The target is a bacterial nuclear transport factor 2 family protein.

Target sequence: MDPDKAEKAFARLFSSEDGKTVLAYLDNITFTRVLAAESSHELLRYQEGQRAIVATIHRLTSRGTKNTI

Starting nanobody, numbered sequentially along the chain: QVQLQESGGGLVQAGGSLKLSCTASGLVSSLKAMGWFRQIARKKREFVASIILFTGVINYLDSVKGRFIISRDDAKNTLYLQMNSLKPEDTAVYYCAALDEYSSVRDPAKYAYWGQGTQVTVSS

A model of the two together, with the target as the first chain:
């Protein structure tokens, strides 16, 4: 897939009203989520994976959203 | 490079209110989230509140939820913390902080930029 095409699709989707709602839901279950202090290393790694994919969504959305000013 | 400047701290009676401000300058377009932390004496910095700038997602420390309100004015690049029903245990130096990448909003080690802090003192 052309990377530029993918980034533009992410920007269109996640800048829309519904897209922002979906991304806010994902933010709430990843970046703002607190795991218990006694969580296993496996659970912590799993959460890191979830955060990484949501961060990728944000990055591609930002790259596809070009500011001319 | 981003600079953060807090204001609005001071002395207030228990039950009173204060509003903190934090103005961001420099490369503010690089910021992904902003938040407030507080520090009592020699203890580690405690998360208070955050906002993810793109989505507007807000998170609060449980003990301040319902009393503190984070908000922003994008035109002024300013973050606010309205602190109501203040208690003596809210006494601390309050710091504004900013994330330049998406990460855990509660972890102070992830925040790249910090203000100098403003003292809030709540007397009984």
């Amino acid at each position: 897939m052309d990377p530029d095409k993918a980034e533009k699709a992410f920007a269109r989707l996640f800048s829309s009203e519904d897209g922002k709602t979906v991304l806010a839901y994902l933010d709430n279950i990843t970046f703002t989520r607190v795991l218990a202090a006694e969580s296993s290393h496996e659970l912590l790694r799993y959460q890191e994976g979830q955060r990484a994919i949501v961060a990728t969504i944000h990055r591609l959305t930002s790259r596809g959203t070009k500011n001319t000013i | 490079q981003v600079q953060l400047q807090e204001s609005g701290g001071g002395l207030v009676q228990a039950g009173g209110s204060l509003k903190l401000s934090c103005t961001a300058s420099g490369l503010v377009s690089s910021l992904k989230a902003m938040g407030w932390f507080r520090q009592i004496a020699r203890k580690k910095r405690e998360f208070v509140a955050s906002i993810i700038l793109f989505t507007g997602v807000i998170n609060y420390l449980d003990s301040v939820k319902g009393r503190f309100i984070i908000s922003r004015d994008d035109a002024k690049n300013t973050l606010y913390l309205q602190m109501n029903s203040l208690k003596p245990e809210d006494t601390a130096v309050y710091y504004c902080a900013a994330l330049d990448e998406y990460s855990s909003v509660r972890d102070p080690a992830k925040y790249a930029y910090w203000g100098q802090g403003t003292q809030v003192t709540v007397s009984s």

Nothing was measured in a laboratory: every structure was predicted, and every outcome reflects a model's assessment of the interface.

The first variant, F54D+V57E, was far less likely to bind than the starting design, by the model. In the binder's CDR2, F54 had rested against the target's K20, L23 and T61, and V57 against its A24 and D27. With two acidic side chains in their place, the model found no reliable binding arrangement. Lost nonpolar contact and repulsion from the target's D27 were both plausible causes, and the starting sequence remained the working design.

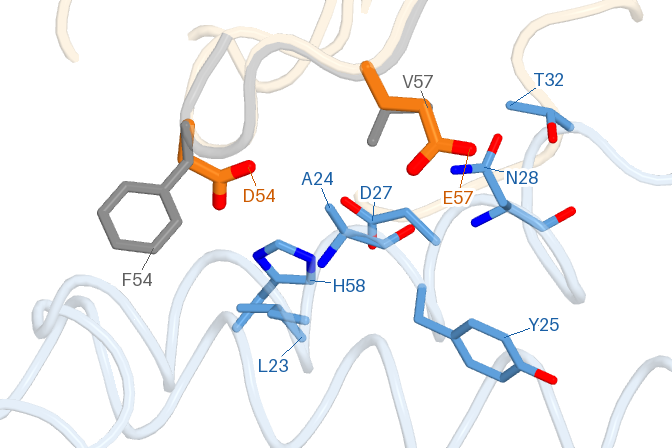
F54D+V57E laid onto the earlier pose near the target's L23, A24 and D27, with old side chains gray, new ones orange and target residues blue. Dashes in these pictures mark polar contacts in a single prediction; the text follows the consensus of the predictions, so the two can differ.

I52Y+V57Q underperformed badly in silico. The binder's I52, also in CDR2, had lain against the target's D27 and F31, and V57 had touched D27 too. The variant could not be placed with confidence. Tyrosine may have been too bulky, or glutamine too long and polar, but the two effects could not be separated.

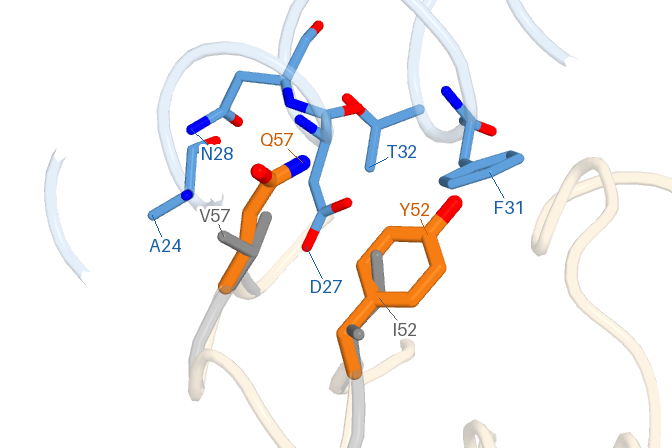
I52Y+V57Q overlaid on the earlier pose, with the target's A24, D27 and F31.

With I52V alone, predicted affinity was much lower. Valine is isoleucine shortened by one carbon, yet the contacts with the target's D27 and F31 gave way to an uncertain pose. So large an effect from so small a change suggested that the binder needed the reach of isoleucine to fill this space.

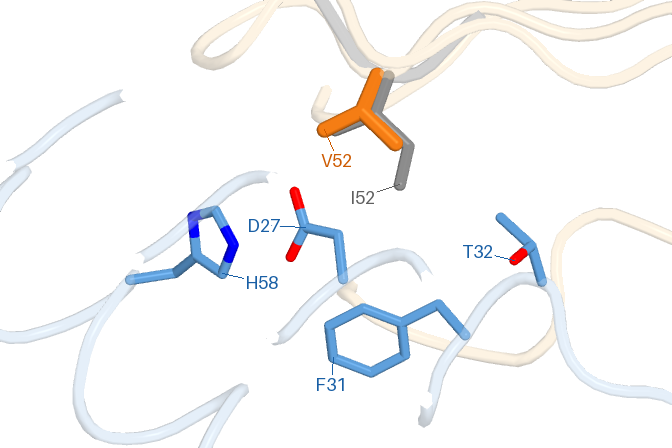
I52V beside the target's D27 and F31.

The model rated T55N+S103N far less likely to bind. In CDR2, T55 had nestled against the target's L23 and A24 while hydrogen bonding to its D27, whereas S103, in CDR3, had only grazed the target's F31. No dependable complex emerged. Position 55 had more to lose and was the likelier culprit, since asparagine can donate a hydrogen bond but has a different reach and lacks threonine's methyl group.

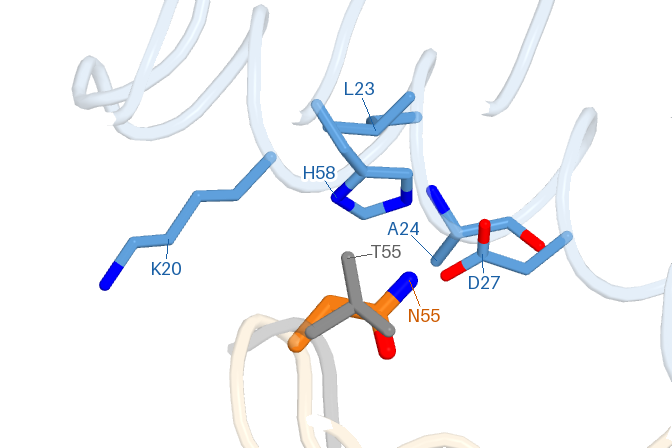
T55N superimposed on the earlier pose, near the target's L23, A24 and D27.

F54V lowered predicted affinity. The phenylalanine ring had spanned the target's K20, L23 and T61, while valine merely brushed its H58. Both side chains are hydrophobic, so the loss probably came down to size and shape, with a short branched group unable to cover the same surface.

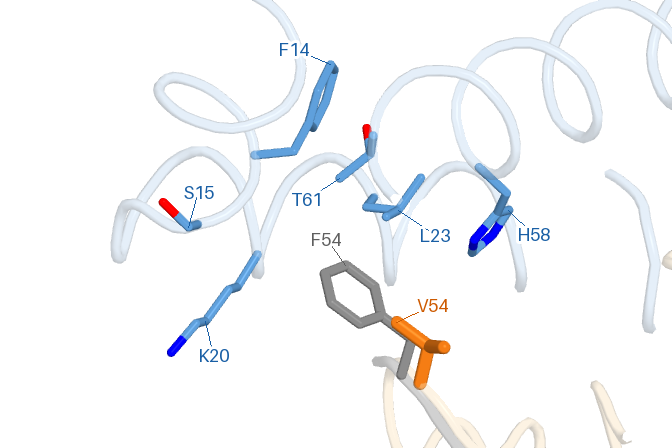
F54V among the target's K20, L23, H58 and T61.

V105L, in CDR3, underperformed the working design in silico. Leucine preserved the main-chain hydrogen bond to the target's F31 and still leaned on that residue, but it lost valine's contact with the target's T32. A new hydrogen bond from the binder's N59 to the backbone of T32 evidently did not compensate. The more compact valine seemed to fit better where the two backbones met.

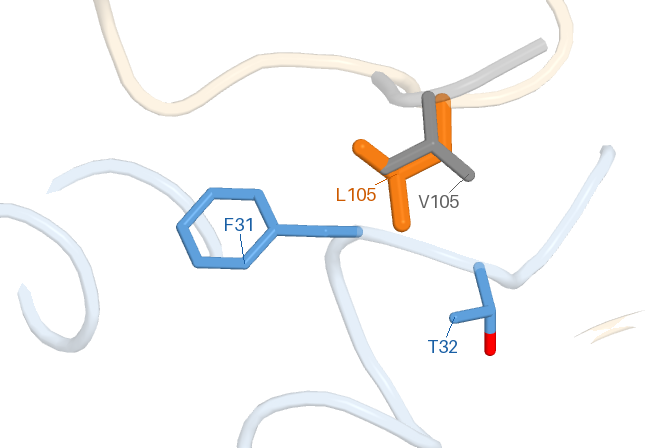
V105L next to the target's F31 and T32.

Y102W raised predicted affinity and was carried into the working design. This CDR3 tyrosine had sat against the target's F31, A55 and H58 and formed a hydrogen bond with H58. Tryptophan kept all three neighbors but gave up the hydrogen bond. Its larger ring system probably covered the patch more fully, which would make aromatic surface worth more here than that polar interaction.

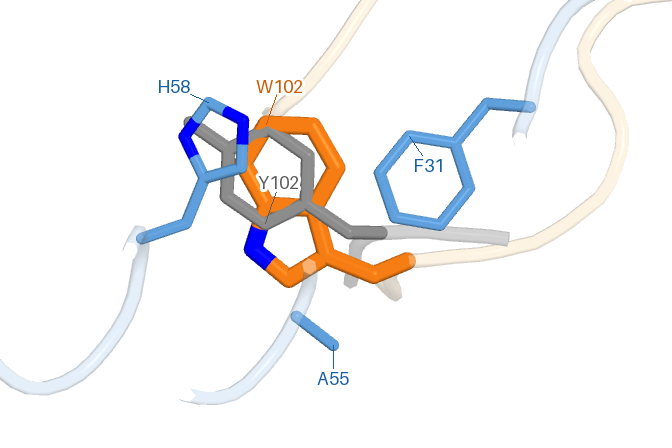
Y102W with the target's F31, A55 and H58.

F54Y+T55I was much less likely to bind than the new working design, according to the model. The binder's F54 had by now been contacting the target's F14 as well as K20, L23 and T61, and T55 had still been bonded to the target's D27. The variant had no trustworthy pose. Tyrosine may have pushed a hydroxyl into a largely nonpolar site, while isoleucine removed the hydroxyl available to D27, and either could have been responsible.

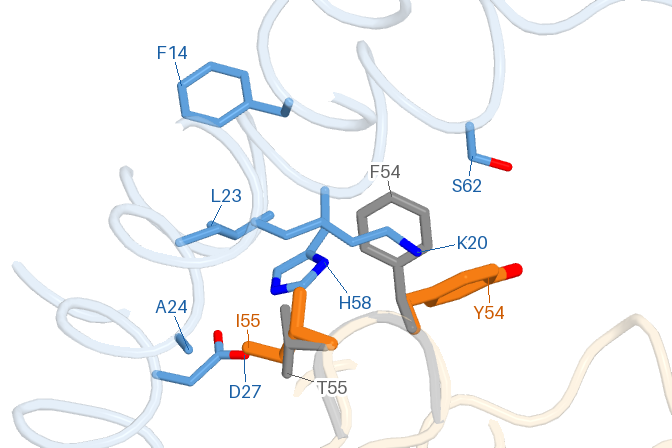
F54Y+T55I laid onto the earlier pose, with the target's F14, K20, L23, A24 and D27.

For V57S, predicted affinity fell. Serine stayed in touch with the target's A24 and gained a hydrogen bond to its N28, but lost valine's contact with D27. A hydroxyl has to shed water to make such a bond, so the gain may have been too small to pay for the missing nonpolar bulk.

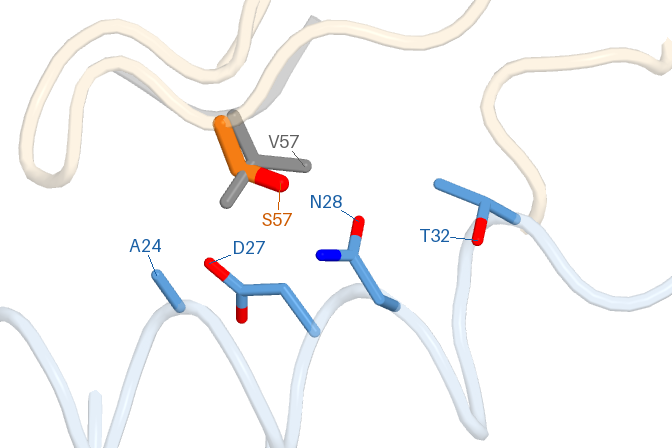
V57S near the target's A24, D27 and N28.

T55Q underperformed by a wide margin in silico. Threonine's contacts with the target's L23 and A24 and its hydrogen bond to D27 were replaced by a pose too uncertain to interpret. This single change showed that position 55 was sensitive in its own right. Polarity alone appeared insufficient, probably because the site called for a short side chain with a precisely placed donor.

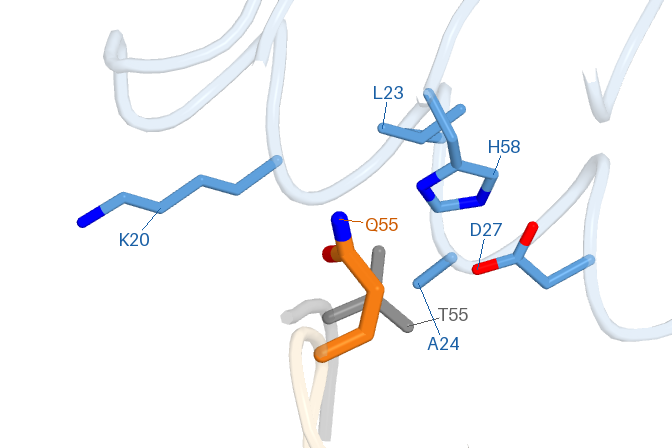
T55Q beside the target's L23, A24 and D27.

Predicted affinity dropped sharply with T55V+R106T. Valine has nearly the shape of threonine but cannot hydrogen bond to the target's D27, and the shorter side chain at CDR3 position 106 put arginine's contact with the target's V34 at risk. The model could not settle on a complex. The result agreed with a need for the hydroxyl at position 55, although the second change prevented a clean test.

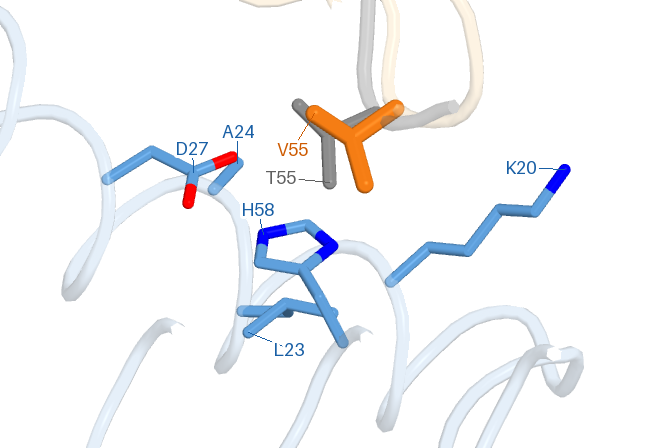
T55V overlaid on the earlier pose, near the target's L23, A24 and D27.

I52V+S103E came out far less likely to bind, by the model. Where the binder's I52 had pressed against the target's D27 and F31, valine made only glancing contact with D27. Glutamate at position 103 skimmed the target's F31, much as serine had. Since I52V had already caused a large predicted loss by itself, the shortened side chain was probably explanation enough.

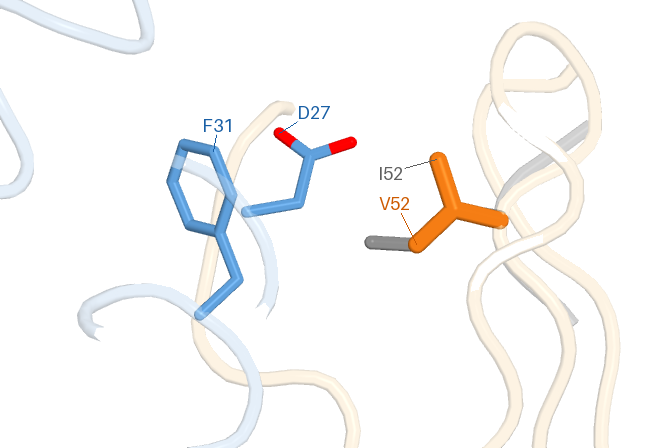
I52V with the target's D27 and F31.

S103Y+S104L strongly outperformed the working design in silico and took its place. Tyrosine at 103 remained only lightly in contact with the target's F31. At 104, however, serine had hardly reached the target's F31 and R51, whereas leucine settled against both and against L35. Elsewhere, the binder's F54 gained contact with the target's H58, its W102 reached the target's R59, and its E101 formed a salt bridge with that same arginine. The contacts pointed to leucine filling a mostly nonpolar gap, but neither change was tried alone, so the credit belonged to the pair.

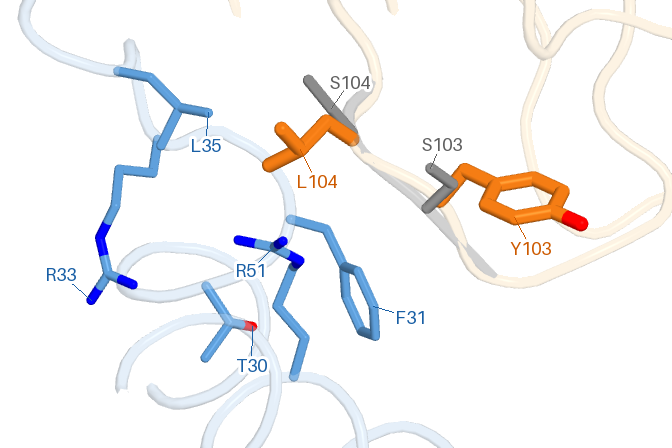
S103Y+S104L near the target's F31, L35 and R51.

I52N left predicted affinity far below that of the updated working design. The binder's isoleucine had still been lying against the target's D27 and F31, and with asparagine no convincing pose was found. A shorter, polar side chain was presumably a poor partner for the F31 ring, and the improved CDR3 did not make up for it.

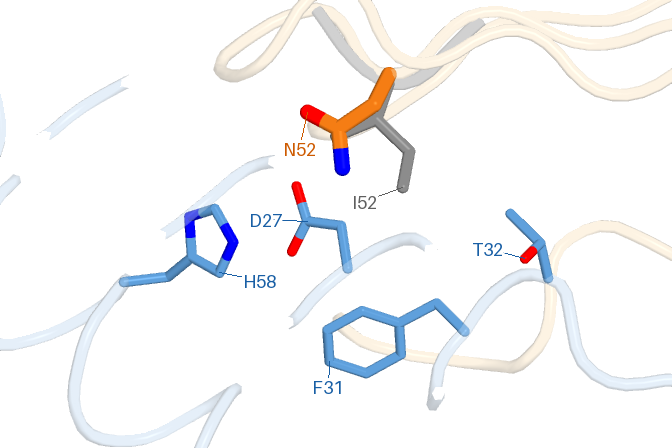
I52N superimposed on the earlier pose, with the target's D27 and F31.

By the model, V57A+W102Y was less likely to bind. Alanine kept the contact with the target's A24 but lost D27, as serine had. The return to tyrosine restored the hydrogen bond to the target's H58 and retained F31, while giving up the target's A55 and R59. Both changes reduced side-chain bulk and both may have contributed, in line with the earlier single changes at these positions.

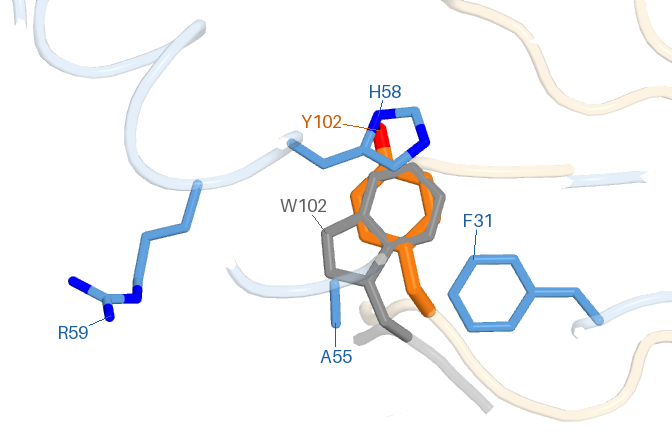
W102Y among the target's F31, A55, H58 and R59.

I52L+F54I underperformed in silico. Leucine, the same size as the isoleucine it replaced, held on to the target's D27 and F31. Isoleucine at 54 retained only the target's H58, losing F14, K20, L23 and T61. Added contacts from the binder's T55 to the target's D27, and from its L104 to the target's R33, did not offset this. The resemblance to F54V suggested that the missing ring was the main cost, though it did not establish that leucine at 52 was harmless.

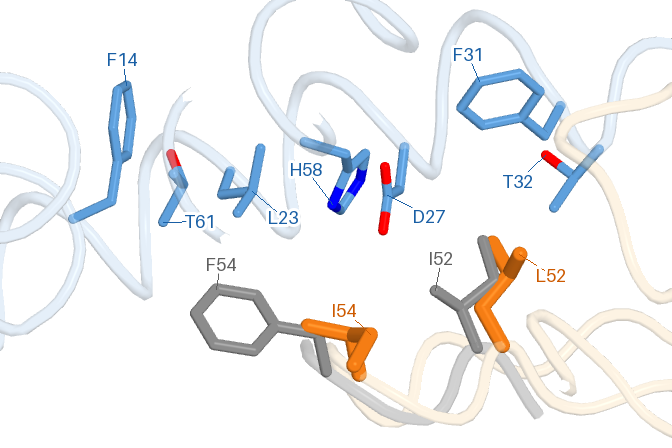
I52L+F54I with the target's F14, L23, D27, F31, H58 and T61.

With E101Y+W102Q, predicted affinity was much lower. The binder's E101 had formed the salt bridge to the target's R59, and W102 had covered its F31, A55, H58 and R59. The model gave no credible arrangement for the variant. Removing the charge and the large ring together probably stripped this part of CDR3 of its hold, but their separate shares were unknown.

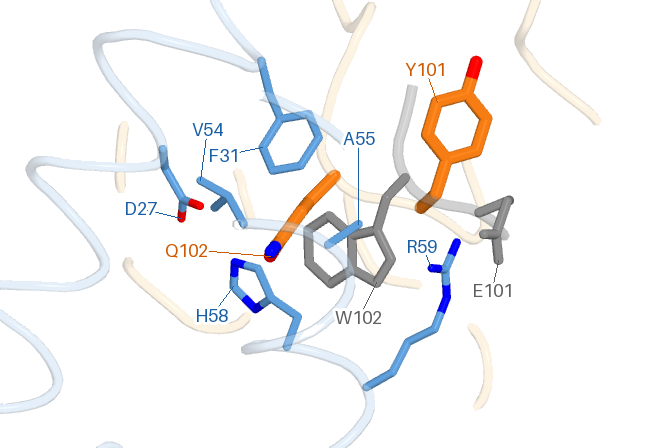
E101Y+W102Q laid onto the earlier pose, near the target's F31, A55, H58 and R59.

The best design overall carried Y102W+S103Y+S104L. It was far more likely to bind than the starting nanobody, by the model, and its interface was predicted with moderate confidence.

Final sequence: QVQLQESGGGLVQAGGSLKLSCTASGLVSSLKAMGWFRQIARKKREFVASIILFTGVINYLDSVKGRFIISRDDAKNTLYLQMNSLKPEDTAVYYCAALDEWYLVRDPAKYAYWGQGTQVTVSS

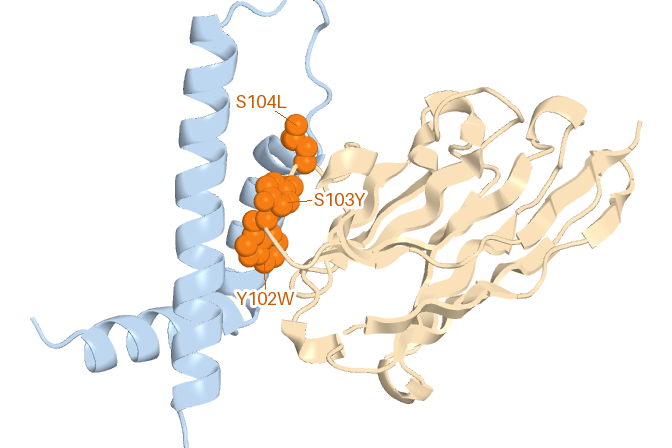
The final complex, with the target pale blue, the binder pale orange and the side chains that differ from the start as orange spheres.

Against this largely helical site, the predictions favored leaving CDR2 as it was. The binder's I52 supplied a hydrophobic side chain long enough to reach the target's F31, and F54 a broad ring across the target's F14, K20, L23, H58 and T61. Its T55 provided a short hydrogen-bond donor for the target's D27, while V57 added compact nonpolar bulk against the target's A24 and D27.

In CDR3, the predictions favored more coverage around the target's F31, with tryptophan at binder position 102 and leucine at 104, the latter accompanied by tyrosine at 103. Valine was preferred over leucine at 105, where the backbones hydrogen bonded. The favored design also kept an acidic E101 facing the target's R59, and its N59 and R106 lay against the target's T32 and V34 respectively, though none of these three binder residues was changed alone. The predictions argued against shrinking the hydrophobic side chains, replacing the threonine at 55, or trading close nonpolar contact for an extra hydrogen bond.